# A helical minibinder against a Knr4/Smi1-like protein

The starting design was a 65-residue minibinder that laid its first two helices against a Knr4/Smi1-like domain-containing protein from Chryseobacterium.

Target sequence: MTIEYMTAVKDNLKINNFINRGFSEEKIQKIESEYNKGNKFPKAFREFLYLAGDFNNFGFDDIEGILKLQELAKEELEITGAKIERPFFAFHQLSGCEYFTFIYLDENTADPKTYICSPYYKSTPGEEFIKYNGFTFTALVNESIHRVKNNIPF

Starting binder: MTLRERRERIYRRVLERMRRNGPERAEYLLREEHAFQRPISKREGLDPEEEKRRLSRYVRERINE

Modelled complex:
């Protein structure tokens, strides 16, 4: 797979004692079949899976955690009566999935914007249920690598 | 759902995530969790330092089990 977006992941195979592990293209295609109706994920996200999908050294969950996160996110949306009307894929969480970070799967872009969903803010005045995270997926990964390398918490 | 039930869910899910990552990496991720939770605790009228200690203790006592 040609790496166009996840160059920082490629260049940081090891951070401290943690070594990234990726998936084969066949494994990525199986995930796309199950979670994106057989359509390809955005190129930047496919590169992340290829380089670090099985284990990443920059603070995202491994694939089992990411796939479980899809279930947790749907559960929190149902509990709060909230909906995300577009196809989405979550990849990071805080506070037991009361806040999760996701991309939309229908933007037809190689490096999508990342968004934060806060399901419990659906009915909370002055708070945003969904907001732009301020980063594209690549930019967010680059920031995460920077923080881990420099021991900077978010 | 009650506030107690919601907190117990959060704690279990945070613990499960920390176990997957192992104890060394979990300490880094807990710092991220605390930094994120601090303003939320203040908004809810809770003591952010006590909430931080409670979650940290819960995870540390159980992470190797």
């Amino acid at each position: 797979m040609t790496i166009e977006y996840m160059t920082a992941v490629k260049d940081n195979l090891k951070i401290n004692n943690f070594i990234n592990r990726g998936f084969s293209e066949e494994k990525i295609q199986k995930i796309e079949s199950e979670y994106n109706k057989g359509n390809k994920f955005p190129k930047a996200f496919r590169e992340f899976l290829y380089l670090a999908g099985d284990f990443n050294n920059f603070g995202f969950d491994d694939i089992e955690g990411i796939l479980k996160l899809q279930e947790l996110a749907k559960e929190e949306l149902e509990i709060t009566g909230a909906k995300i009307e577009r196809p989405f894929f979550a990849f990071h969480q805080l506070s037991g999935c009361e806040y999760f970070t996701f991309i939309y799967l229908d933007e037809n872009t190689a490096d999508p914007k990342t968004y934060i969903c806060s399901p419990y803010y659906k009915s909370t005045p002055g708070e945003e249920f969904i907001k732009y995270n301020g980063f594209t997926f690549t930019a967010l990964v680059n920031e995460s690598i920077h923080r881990v390398k420099n021991n900077i918490p978010f | 759902m009650t506030l107690r039930e919601r907190r117990e869910r959060i704690y279990r899910r945070v613990l499960e995530r920390m176990r997957r990552n192992g104890p060394e990496r979990a300490e880094y991720l807990l710092r991220e969790e605390h930094a994120f939770q601090r303003p939320i605790s203040k908004r809810e009228g809770l003591d952010p330092e006590e909430e931080k200690r409670r979650l940290s203790r819960y995870v540390r006592e159980r992470i190797n089990e």

Helix 1 presented arginines to acidic target residues: R6 to E98, R9 to E76, R13 to E75 and E76, and R17 and R20 to D61. On helix 2, the binder's R25, Y28, E32 and F36 rested against the target's F18, V148, F154 and L94, respectively. All structures and outcomes here came from computational prediction, not from measurement.

## Trial 1: Q37N

Q37N, in helix 2, was predicted to be neutral. The shorter amide still hydrogen-bonded to the target's S95, which may explain why little changed. Glutamine stayed.

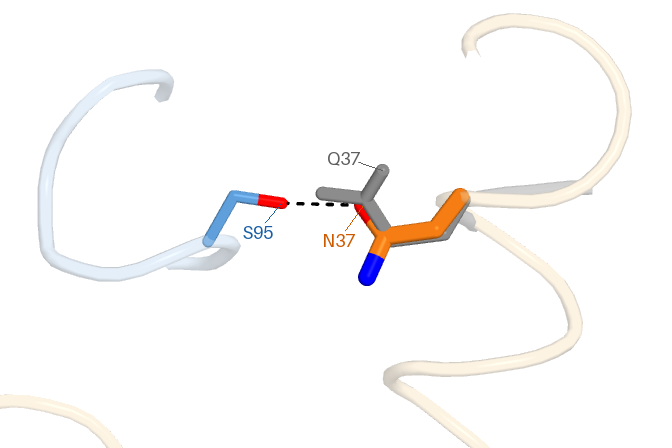
Q37N beside the target's S95, with the old side chain gray, the new one orange and target residues blue. Only one of the repeated predictions is pictured each time, with dashes for its possible hydrogen bonds; the text follows the consensus of the predictions, so the two can differ.

## Trial 2: R13Y and E33R

With R13Y and E33R, the design was predicted to bind far worse, and it could no longer be placed reliably on the target. The binder's R13, in helix 1, had formed salt bridges with E75 and E76 and a hydrogen bond to the G96 backbone. Its E33, in helix 2, had hydrogen-bonded to S95. Tyrosine lacks the charge for those bridges, but either substitution could have been responsible.

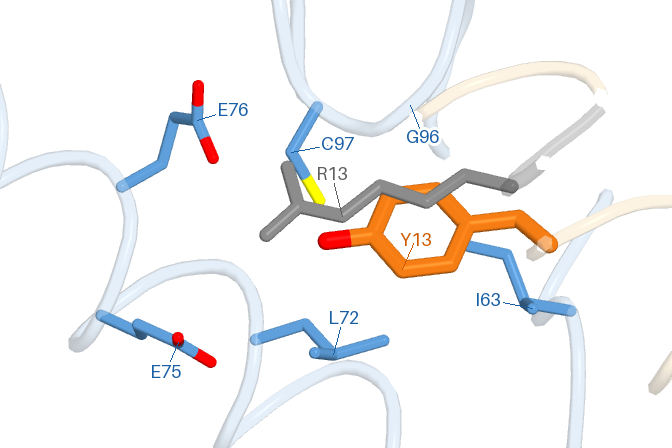
R13Y with the target's L72, E75, E76 and G96.

## Trial 3: R31Q

R31Q, in helix 2, made the modelled interaction stronger. Arginine had hydrogen-bonded to the target's N151. Glutamine instead lay against F154, and the binder's Y28 and A35 joined it there. A shorter, uncharged side chain perhaps let the helix settle around that aromatic ring. This became the running best.

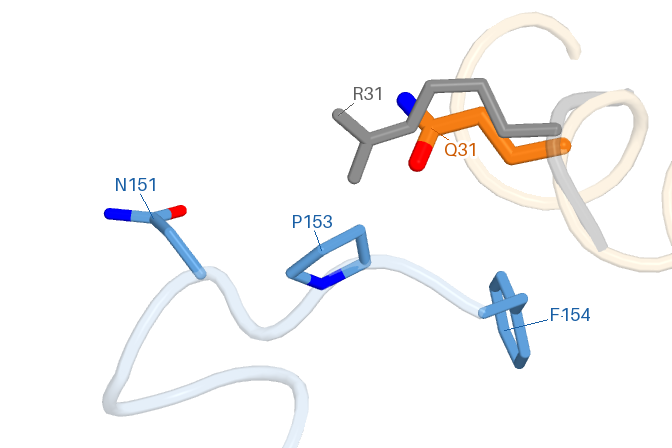
R31Q near the target's N151, P153 and F154.

## Trial 4: Y28F and F36G

Together, Y28F and F36G were predicted to be highly damaging. The binder's ring at 28 kept the target's V148 but traded F154 for N151, I152 and P153. Its F36 had covered L94, S95 and Y99, a patch that glycine only grazed. Glycine also tends to destabilize helices, though this trial could not apportion the blame.

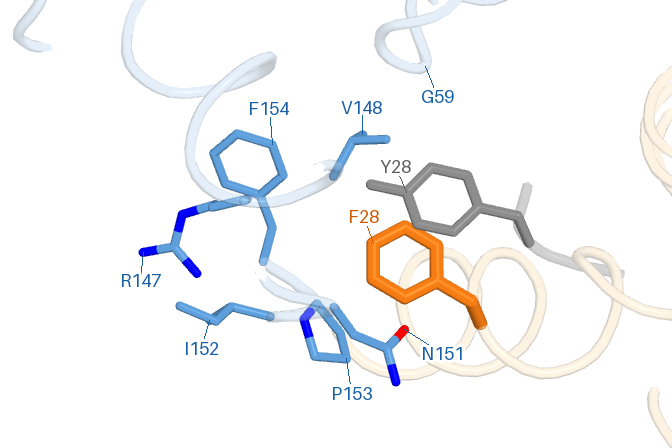
Y28F among the target's V148, N151, I152, P153 and F154.

## Trial 5: L3F and F36Y

L3F with F36Y was predicted to be beneficial. Near the start of helix 1, L3 had made no lasting contact, and phenylalanine merely brushed the target's S95. Tyrosine at 36 kept the same partners, L94, S95 and Y99. Elsewhere, the binder's R9 gained a hydrogen bond to Y120 and its R13 reached L72. Neither substitution could be credited alone, and both entered the running best.

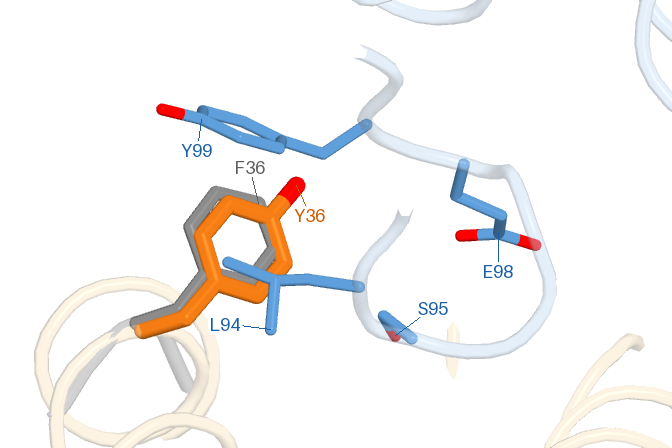
F36Y against the target's L94, S95, E98 and Y99.

## Trial 6: Y28F

On its own, Y28F weakened the modelled interaction. The ring still met the target's V148 but lost F154, as did the binder's Q31. The tyrosine hydroxyl may have helped orient the ring, although no hydrogen bond from it was seen. Tyrosine stayed.

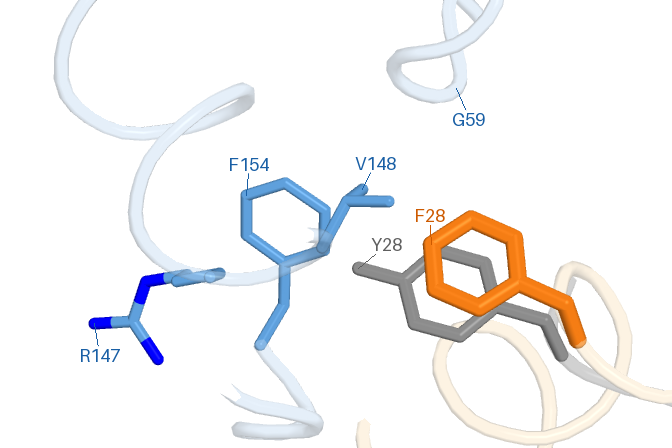
Y28F with the target's G59, R147, V148 and F154.

## Trial 7: R9L and Y28D

R9L and Y28D were predicted to be very harmful as a pair. Leucine gave up the salt bridge to the target's E76 and the hydrogen bond to Y120. Aspartate, small and charged, lost V148 and scarcely reached F154. Either loss could have mattered.

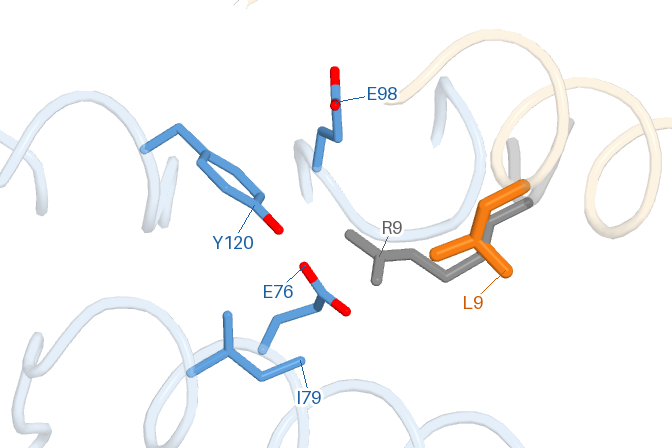
R9L near the target's E76, I79, E98 and Y120.

## Trial 8: N64R

N64R was predicted to be harmless. It lay in the binder's C-terminal loop, where neither side chain held a contact with the target, and it was not kept.

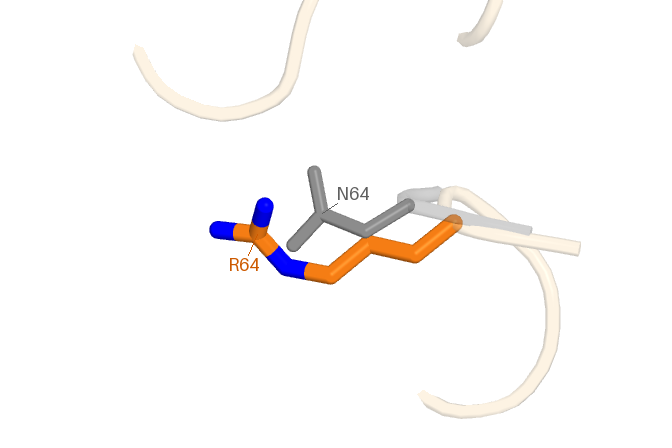
N64R, with no target residue close enough to be drawn.

## Trial 9: R25N and Q37Y

The modelled interaction got much weaker with R25N and Q37Y. The binder's R25 had stretched along the target's F18, F55 and N57, hydrogen-bonding to the backbone of N56 and N57. Asparagine retained only F18. Tyrosine at 37 still hydrogen-bonded to S95, making position 25 the likelier cause, though the pair could not prove it.

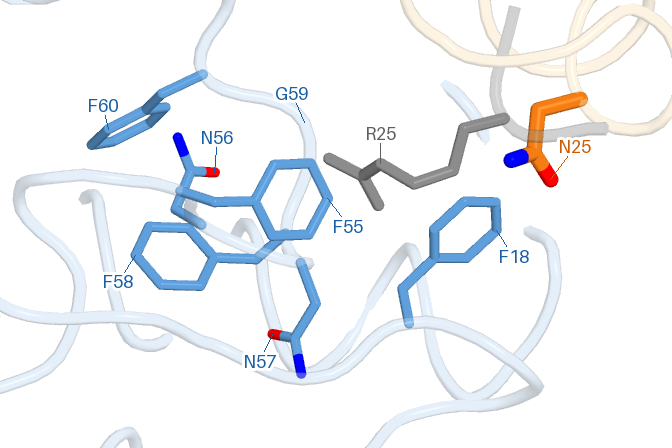
R25N beside the target's F18, F55, N56 and N57.

## Trial 10: R13H and E33K

R13H with E33K was predicted to be severely deleterious, leaving no trustworthy binding arrangement. Histidine is shorter than arginine and mostly uncharged, a poor match for the target's E75 and E76. Lysine reversed the charge of a residue that had touched L94 and accepted a backbone hydrogen bond from S95. As in trial 2, the two effects could not be separated.

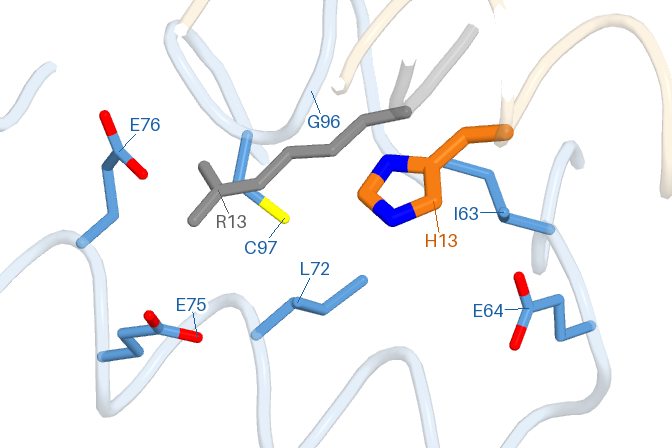
R13H with the target's L72, E75, E76 and G96.

## Trial 11: I40L

I40L, in helix 2, was predicted to be tolerated. Isoleucine had no persistent contact in the running best, and leucine only skimmed the target's Y121. The running best was unchanged.

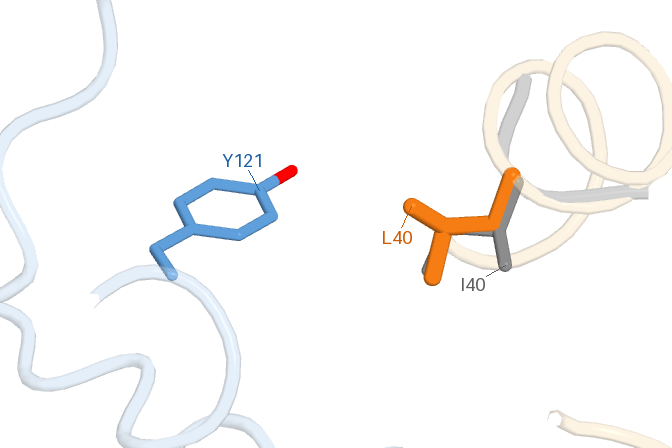
I40L near the target's Y121.

## Trial 12: R17E and E32Q

The design carrying R17E and E32Q was predicted to bind much worse. The binder's R17 had formed a salt bridge with D61 and a hydrogen bond to the G59 backbone. Glutamate made neither, and would be expected to repel D61. Glutamine at 32 kept the target's H92 and F154, lost L94 and bonded to the G59 backbone. The charge reversal looked more suspect, but it was not tested alone.

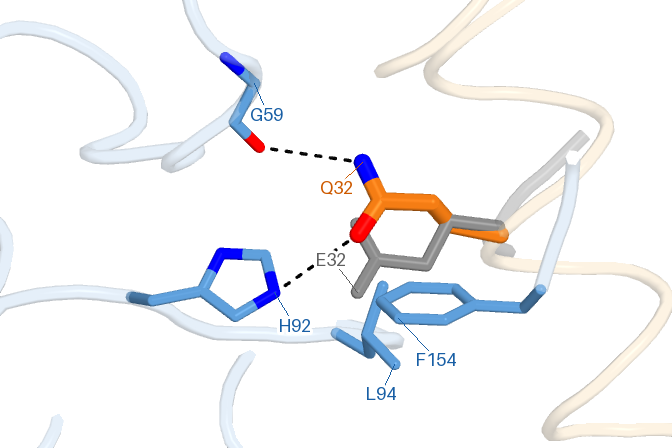
E32Q among the target's G59, H92, L94 and F154.

## Trial 13: R25G and Q37Y

R25G and Q37Y were predicted to be strongly damaging. Glycine lost arginine's hold on the target's F55–N57 loop and hardly met F18. This time, tyrosine at 37 made only a glancing contact with S95, so both positions gave something up.

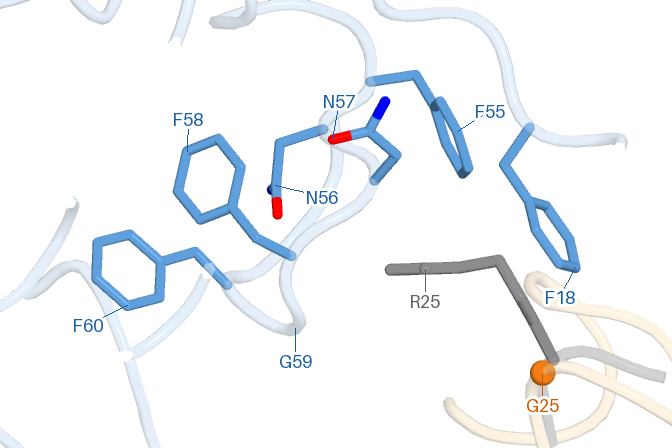
R25G beside the target's F18, F55, N56 and N57.

## Trial 14: R25N

R25N alone made the modelled interaction far weaker. Again, asparagine reached the target's F18 but not the F55–N57 loop, suggesting that arginine's length and hydrogen-bond donors were needed. Losing R25 could therefore account for trials 9 and 13, leaving the effect of Q37Y unknown.

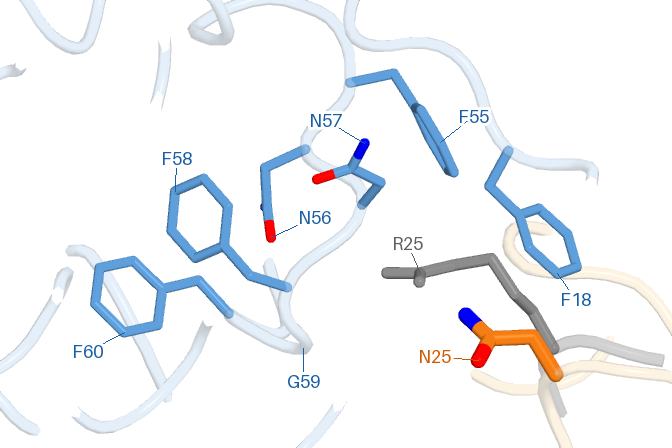
R25N with the target's F18 and residues F55 to F60.

## Trial 15: I10V

For I10V, in helix 1, the predicted effect was neutral. Valine, one carbon smaller, still rested against the target's S95 and E98, so the extra bulk seemed dispensable. Isoleucine remained.

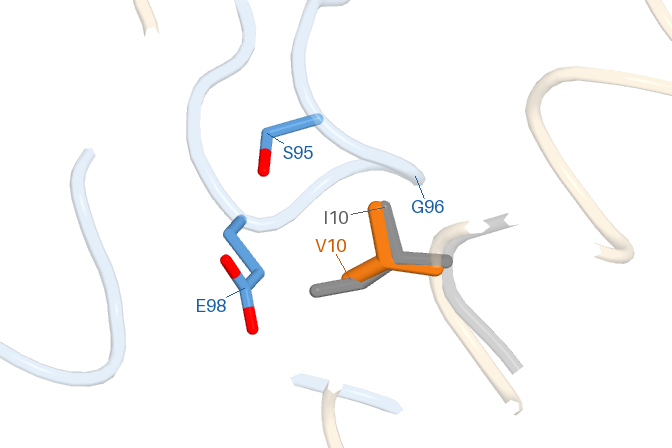
I10V against the target's S95, G96 and E98.

## Trial 16: R43E

R43E, late in helix 2, was predicted to be tolerated. It removed both a salt bridge with the target's E127 and a hydrogen bond to Y121. These bonds may have contributed little because they lay at the rim, where water competes. The substitution was not adopted.

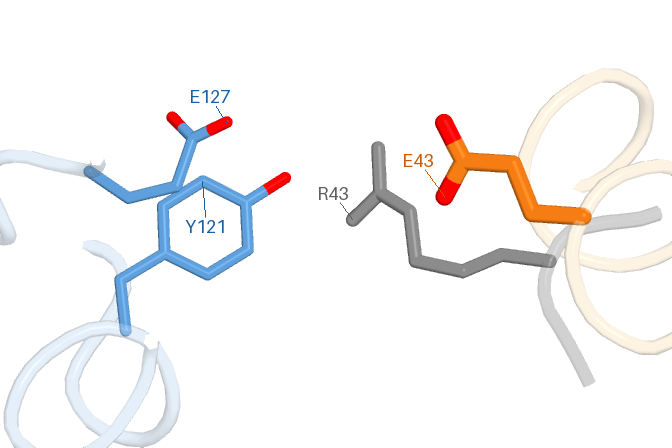
R43E near the target's Y121 and E127.

## Trial 17: R6L and E32M

Combining R6L and E32M was predicted to be very harmful. In helix 1, leucine lost the salt bridge to the target's E98 and most of the contact with Y120. Methionine at 32 touched G59 and F154 but lost L94 and the hydrogen bond to H92. Each removed a polar anchor, and their shares of the damage were unresolved.

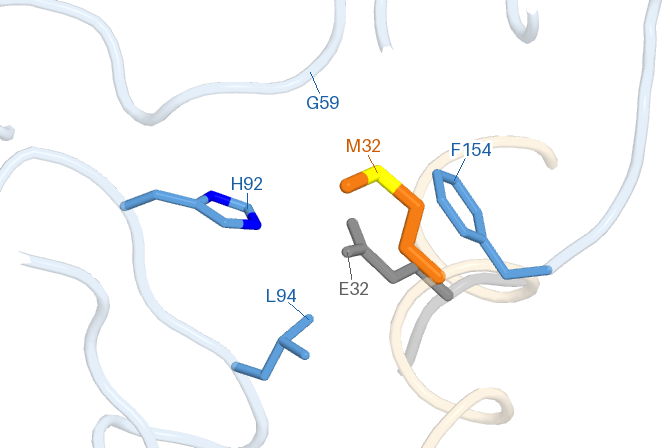
E32M among the target's G59, H92, L94 and F154.

## Trial 18: H34E and I40L

H34E with I40L was predicted to be advantageous, and both joined the running best. Position 34, in helix 2, had no stable target contact before or after, and L40 only brushed S95. Elsewhere, the binder's Y28 gained contact with G59, and its R43 hydrogen-bonded to T124. I40L alone had been neutral, which pointed to H34E or the combination, but the contacts offered no clear explanation.

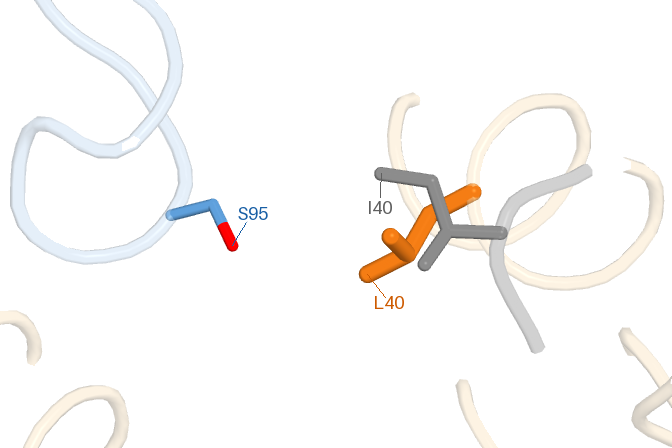
I40L near the target's S95.

## The final design

The best design overall carried L3F, R31Q, H34E, F36Y and I40L. It was predicted to bind far better than the start, with a confidently modelled interface.

Final binder: MTFRERRERIYRRVLERMRRNGPERAEYLLQEEEAYQRPLSKREGLDPEEEKRRLSRYVRERINE

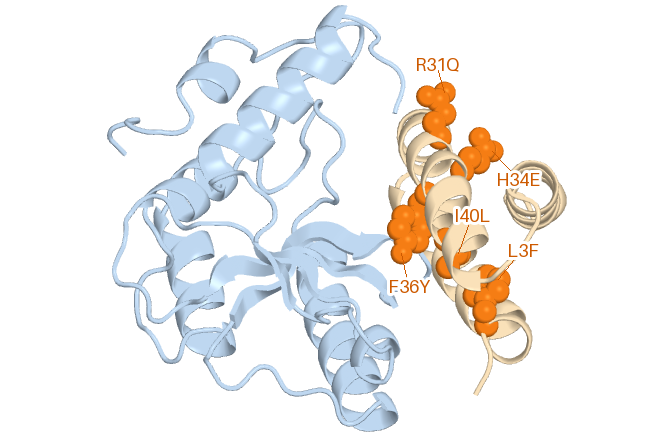
The final complex, with the target pale blue, the binder pale orange and side chains that differ from the start as orange spheres.

## What this target wants

The predictions favored a positively charged helix 1, with arginines at binder positions 6, 9, 13 and 17 facing the target's E98, E76, E75 and D61. Every design that replaced one fared much worse, although each also carried a second substitution.

On helix 2, the clearest preferences came from single substitutions: arginine at 25 to reach the target loop around N56, tyrosine at 28 against V148 and F154, and glutamine rather than arginine at 31. Paired substitutions suggested keeping glutamate at 32 beside H92, glutamate at 33 beside S95, and an aromatic ring at 36 over L94 and Y99.

Positions 10, 37, 40 and 43 tolerated the single substitutions tried, as did the distant 64. The changes to avoid, by these predictions, were shortening R25, removing the Y28 hydroxyl and, less certainly, stripping positive charge from helix 1, making position 33 basic or removing the ring at 36.